# Side-chain changes in a minibinder against a TOBE domain-containing protein

The surface covered by the binder combined a largely hydrophobic helical stretch, nearby strands and loop residues from both ends of the target chain. The target was a TOBE domain-containing protein from Alphaproteobacteria, possibly a single domain of it, and the binder was a helical protein of 63 residues. All structures and binding effects described here were predicted, and none was measured.

Target sequence: MNRFVADFVGETNFLPVEVLAAHPGQATVRTPFGQVMRVPAPAGIVTGQATLSVRPEKVNLGDQAPVGAFQATVVNKNYMGGYTHYLLSAHGVELRGSRRNASRDGDAIQVGSTVPAGFSEISARVLAA

Starting binder sequence: SESVMEKFKKRLSGDIPKKYEEAMKRAVKGEATDEDKKLIYKFRDERPDEFALFLLSYLKSNQ

Predicted starting complex, target first:
């Protein structure tokens, strides 16, 4: 295993999804979290199993969670100053997210708690299988 | 079995500059120079979708 490349893999969420329908430049997918979303996708995508990518800074939680959020359990957190990184778990799937810190007093989310989490349709994309 | 770079190139809708391709080839082998690493960061910034595809190809090859 090459550590340099592996570190990039660790900085990206790759989620298993099912493609339900293909459209020009997009696909309708079902996420493991029960969401049905229409997201960017490559030409020629077909129905069936695929991989969705979404960057951790686009996965928001708690009071910053987007409309259509799913419930996730906080597995771990790491304070980064202006924001906090979170490792989340939902439906047996882990994903990384973030939350902007309003002040040092704003760190209310604790490990072990269940919070709303999610990402917008424009923040994710289906990758070619 | 099919190499990381072969999987990646099959899934591209177009070509990438050879400098990025060669840097990624060396990185997959654990042989990236400091210049190669700088090029790979630049590729990520310039072409994030293609970079995500490279990472996925790497992940699937290494399971």

At the start, binder helix 3 lay against target Phe4 and Phe8, while helix 4 reached from target Val5 and Val9 across Phe14 to Arg125 and Leu127. Helix 2 met target Asn2, and helix 1 touched the target's C-terminus. Each candidate was made from, and compared with, the best design so far, called the reference.

Candidate 1. Ile40Val, in binder helix 3, was predicted to be harmless, and the reference stayed. Valine is one carbon smaller than isoleucine but still reached target Phe4 and Phe8, suggesting that either branched side chain suited these rings.

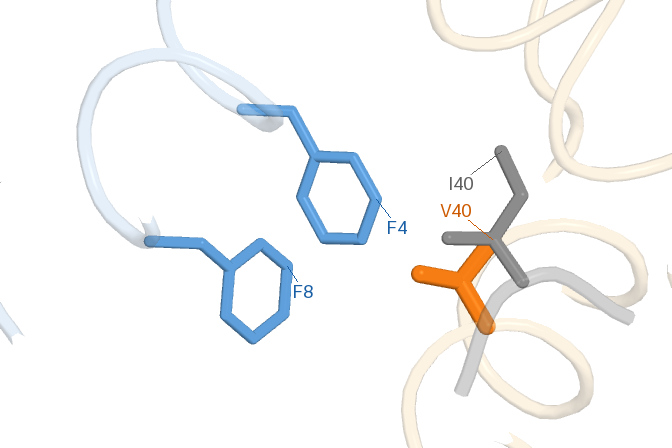
Ile40Val beside target Phe4 and Phe8, with the old side chain gray, the new one orange and target residues blue. The close-ups each come from a single predicted structure, whose polar contacts are dashed; some don't hold up in repeat predictions, and the text doesn't count them.

Candidate 2. Asp49Ser, in helix 4, left the predicted stability of the complex about the same and was not kept. Aspartate had formed a salt bridge with target Arg125, whereas serine made a hydrogen bond to it. A neutral polar partner apparently served about as well as a charged one.

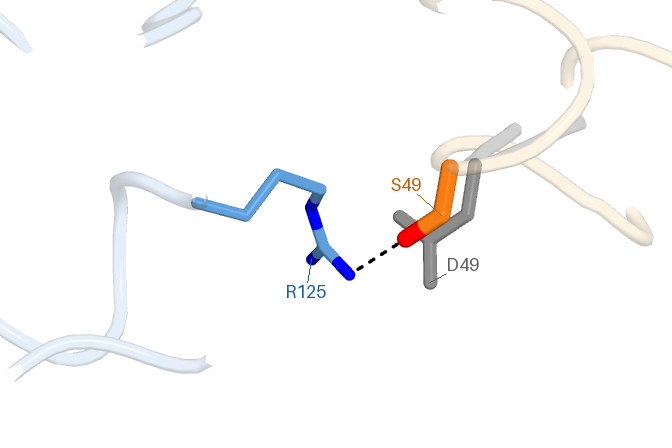
Asp49Ser beside target Arg125.

Candidate 3. Val28Ala, Ile40Val and Leu59Lys together were predicted to stabilize the complex, and this became the reference. In helix 2, Val28 had only grazed target Asn2 and Val5, while Ala28 made a backbone hydrogen bond to Asn2. Val40 kept its aromatic partners. In helix 4, Lys59 rested against target Val9 and Phe14, which leucine had hardly reached; lysine's long carbon chain can cover a hydrophobic edge while its charge stays in water. Ile40Val had been neutral alone, but no single change could be credited.

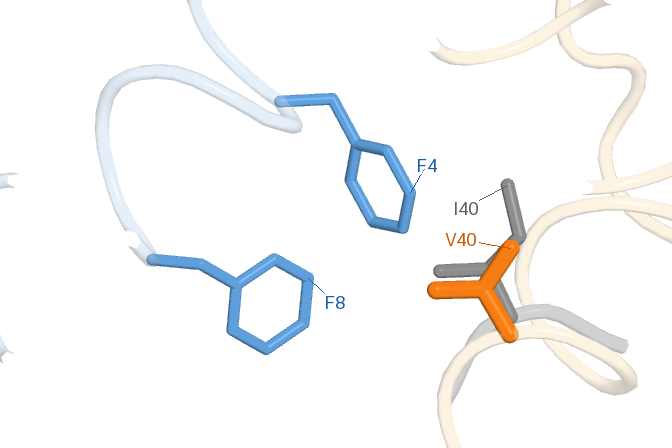
Ile40Val beside target Phe4 and Phe8.

Candidate 4. Ala28Gln was predicted to be harmless but no improvement, so alanine remained. The hydrogen bond to target Asn2 survived, as might be expected of a bond made through the binder's backbone, and the longer side chain found no new partner.

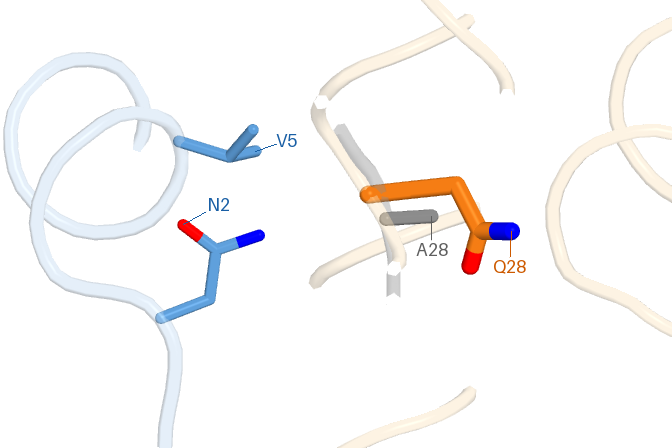
Ala28Gln near target Asn2 and Val5.

Candidate 5. Ala27Val, in helix 2, was predicted to destabilize the complex and was dropped. Like alanine, valine touched target Phe4 and made a backbone hydrogen bond to Asn2, but binder Val40 lost contact with target Phe8. The added bulk may have nudged the neighboring helix out of place.

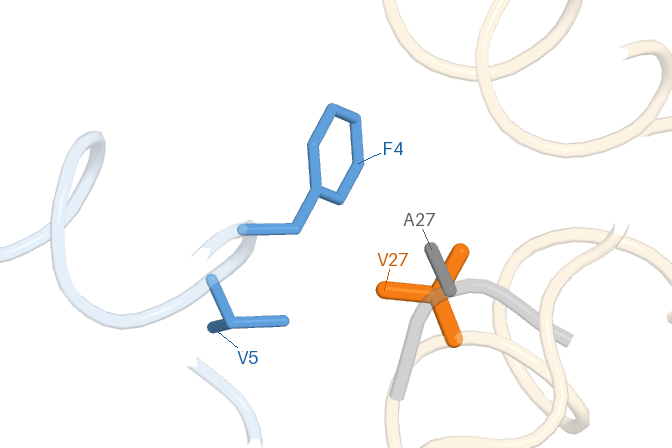
Ala27Val near target Phe4 and Val5.

Candidate 6. Phe51Leu, in helix 4, was predicted to be very harmful and was discarded. Phenylalanine had lain against target Phe8; with leucine, no reliable binding arrangement emerged, so there were no new contacts to inspect. The large, flat ring may have been needed to seat Phe8 or to support the binder's own fold.

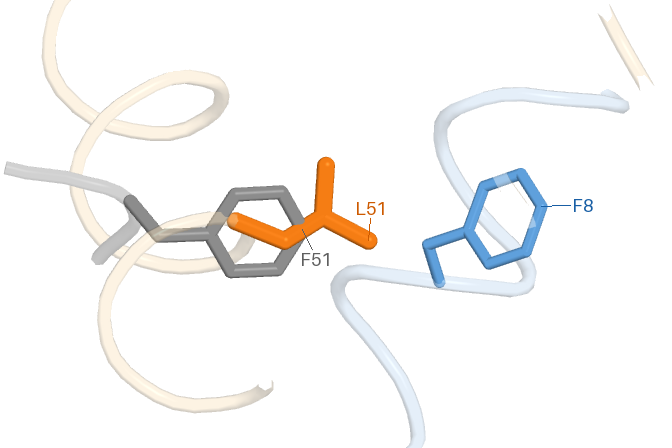
Phe51Leu beside target Phe8.

Candidate 7. Ala27Leu was predicted to destabilize the complex greatly, leaving the reference in place. Leucine kept alanine's contacts and added target Val5, and binder Arg44 gained a salt bridge to target Glu11. However, binder Ala28 lost its bond to target Asn2, and Val40 lost target Phe4. As with valine, crowding seemed the likely cost.

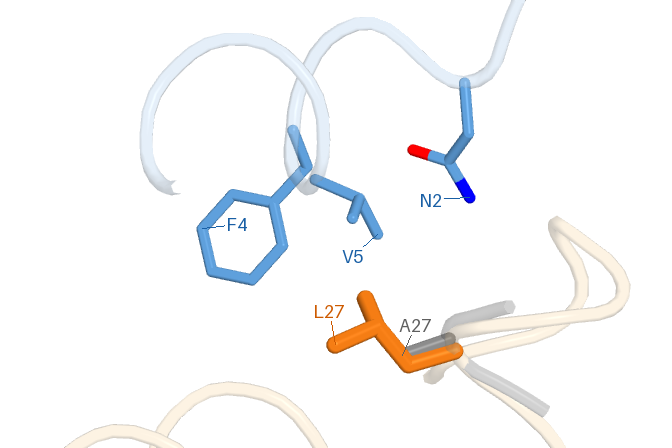
Ala27Leu among target Asn2, Phe4 and Val5.

Candidate 8. The combination of Lys37Phe, Phe51Met and Lys59Arg was predicted to be very harmful and was rejected. The original residues had touched target Phe4, Phe8, and the Val9 and Phe14 pair, respectively; the altered binder could not be placed with confidence. Candidate 6 made the loss of Phe51 a reasonable suspect, though the three effects could not be separated.

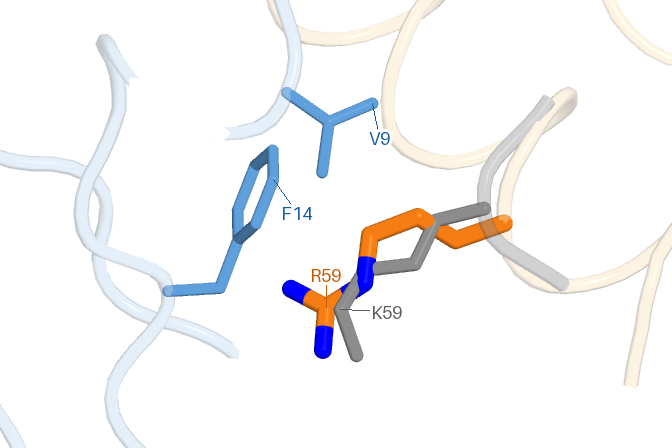
Lys59Arg near target Val9 and Phe14.

Candidate 9. Leu55Ala, in helix 4, was predicted to destabilize the complex severely and went no further. Leucine had spanned target Phe8, Val9 and Phe14, whereas alanine only brushed the last two, and binder Ala52 also lost target Leu127. Shortening the side chain probably left a hollow in the middle of the hydrophobic interface.

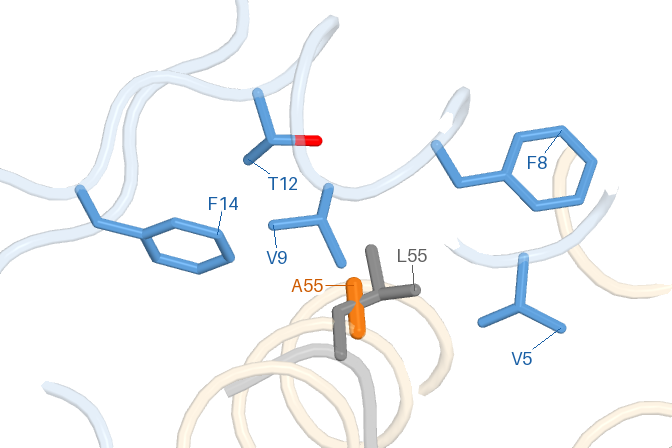
Leu55Ala facing target Phe8, Val9 and Phe14.

Candidate 10. Leu55Lys was predicted to be harmful, though less so than alanine, and leucine stayed. Lysine still touched target Phe8 and Val9 and added a hydrogen bond to Thr12, but lost Phe14. Its carbon chain seemingly replaced part of leucine's packing, while its charge was probably ill suited to such nonpolar surroundings.

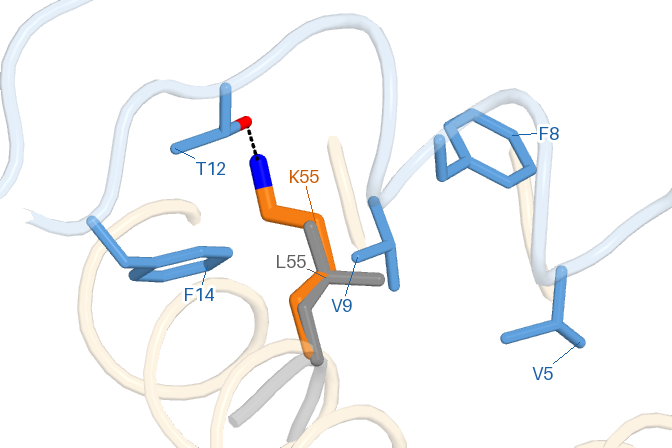
Leu55Lys among target Phe8, Val9, Thr12 and Phe14.

Candidate 11. Asp49Glu, Leu56Val and Tyr58Phe, all in helix 4, were together predicted to destabilize the complex greatly and were not retained. Glu49 preserved the salt bridge to target Arg125. Val56 kept target Phe14 but no longer reached Leu127. Phe58 spread onto target Ala6 and Val9 but, lacking a hydroxyl, gave up tyrosine's hydrogen bond to Asn2. Binder Lys59 also lost target Phe14. Any of these losses might have contributed.

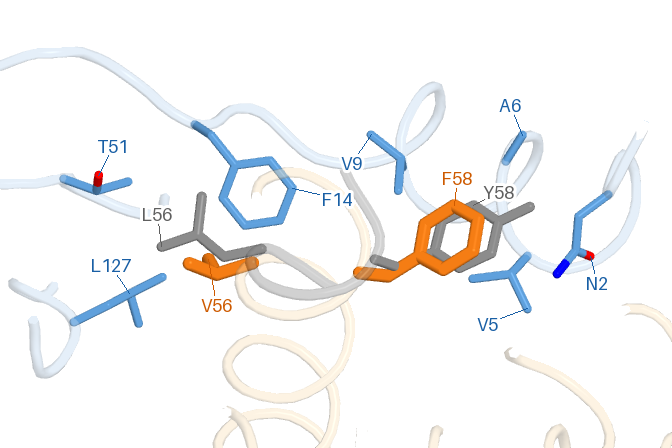
Tyr58Phe and Leu56Val near target Asn2, Val5, Val9, Phe14 and Leu127.

Candidate 12. Ala52Leu, in helix 4, was predicted to be helpful and became the reference. Alanine had sat against target Leu127; leucine made light contact with Thr12, Phe14, Ser53, Arg125 and Leu127. Its branched shape may have fitted a shallow recess between them, although such faint contacts explained the gain only weakly.

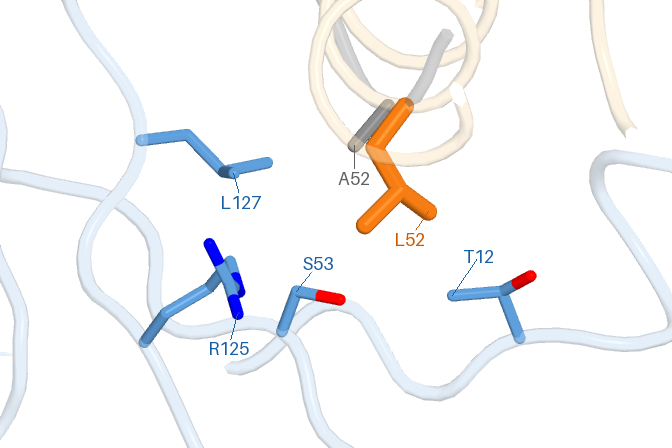
Ala52Leu among target Thr12, Ser53, Arg125 and Leu127.

Candidate 13. Gly30Tyr, in the loop after helix 2, was predicted to be very harmful and was set aside. Glycine had scarcely met target Asn2, while tyrosine lay across Met1, Asn2 and Arg3. The backbone bonds from binder Ala27 and Ala28 to target Asn2 disappeared, and one formed from Ala32. Glycine allows backbone angles that other residues resist, so replacing it may have distorted the turn.

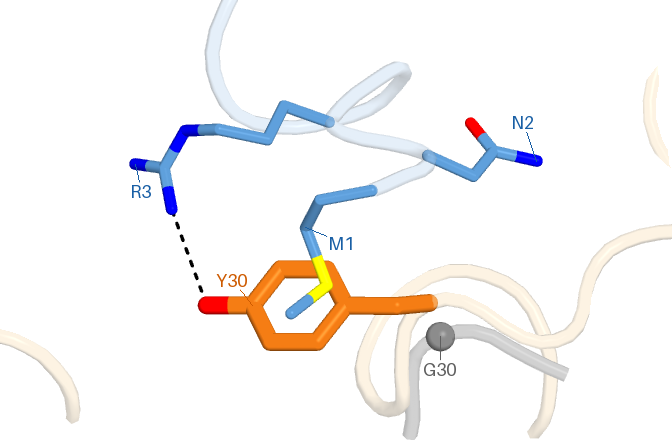
Gly30Tyr beside target Met1, Asn2 and Arg3.

Candidate 14. Met24Leu, in helix 2, was predicted to stabilize the complex and was carried forward as the reference. Neither residue had a lasting contact with the target, so the interface did not explain the result. Better packing within the binder was one possibility.

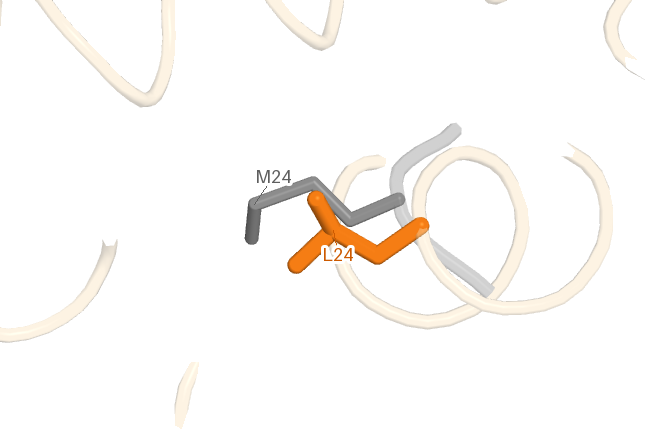
Met24Leu, with no target residue close enough to be drawn.

Candidate 15. Arg44Met, in helix 3, was predicted to be harmful, so arginine was retained. Both side chains touched target Phe8, but with methionine, binder Ala27 lost target Asn2 and Phe4. Arginine's charged group can interact favorably with an aromatic ring and may have helped to position the binder.

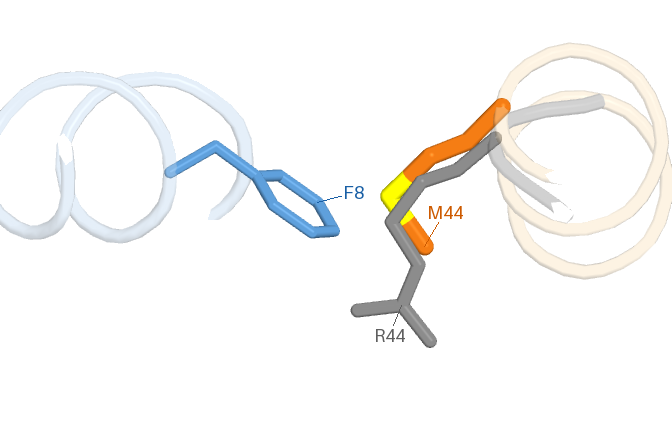
Arg44Met beside target Phe8.

Candidate 16. Leu52Met was predicted to destabilize the complex greatly and was not adopted. In the reference, leucine now rested on target Leu127; methionine lay against Thr12 instead. Since leucine had also outdone alanine, the site seemed to reward a particular shape more than size alone.

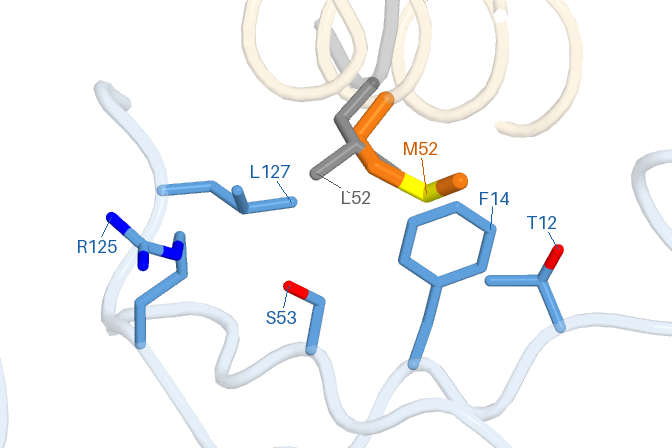
Leu52Met among target Thr12, Phe14, Ser53, Arg125 and Leu127.

Candidate 17. Ala27Gly was predicted to be harmless, and the reference stood. Glycine lost alanine's contacts with target Asn2 and Phe4 and only grazed Val5. Binder Ala28 also let go of Asn2, but the backbones of Gly30 and Ala32 bonded to it instead, perhaps compensating. Position 27 thus appeared to tolerate less bulk more readily than more.

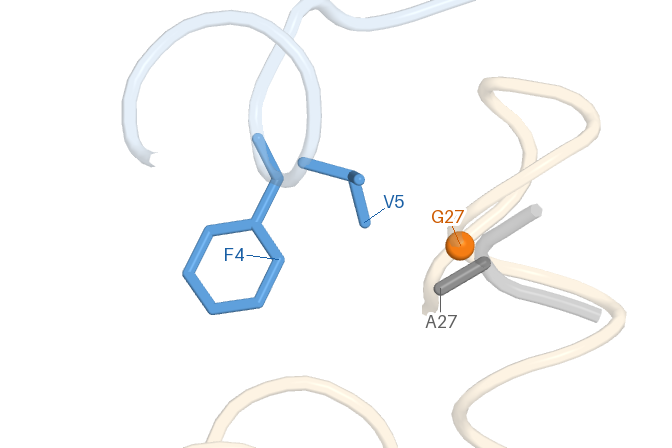
Ala27Gly near target Phe4 and Val5.

The best design overall was candidate 14, carrying Met24Leu, Val28Ala, Ile40Val, Ala52Leu and Leu59Lys. It was predicted to form a far more stable complex than the starting binder, with a confidently modelled interface.

Final binder sequence: SESVMEKFKKRLSGDIPKKYEEALKRAAKGEATDEDKKLVYKFRDERPDEFLLFLLSYKKSNQ

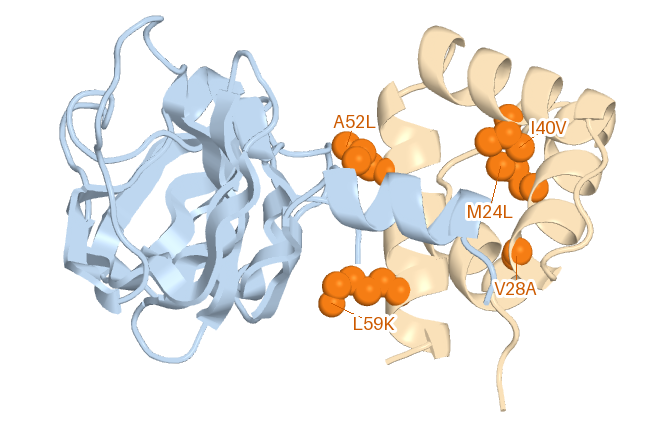
The final complex, with the target pale blue, the binder pale orange and side chains that differ from the start as orange spheres.

For this target, the predictions favored close hydrophobic coverage of its Phe4, Phe8, Val9, Phe14 and Leu127. On the binder, that meant an aromatic ring at position 51, leucine at 55 and 52, and valine or isoleucine at 40, with Arg44 alongside target Phe8. Binder Leu56, Tyr58 and Lys59 extended the coverage, though they were only changed in combinations, and Leu24 helped without direct contact.

At the edges, the predictions favored backbone hydrogen bonds to target Asn2, with alanine or glycine at binder position 27 and glycine at 30. Position 28 accepted alanine or glutamine, and position 49 accepted aspartate or serine opposite target Arg125. The changes to avoid were added bulk at 27 or 30, loss of the ring at 51, a small or charged residue at 55, and methionine at 44 or 52.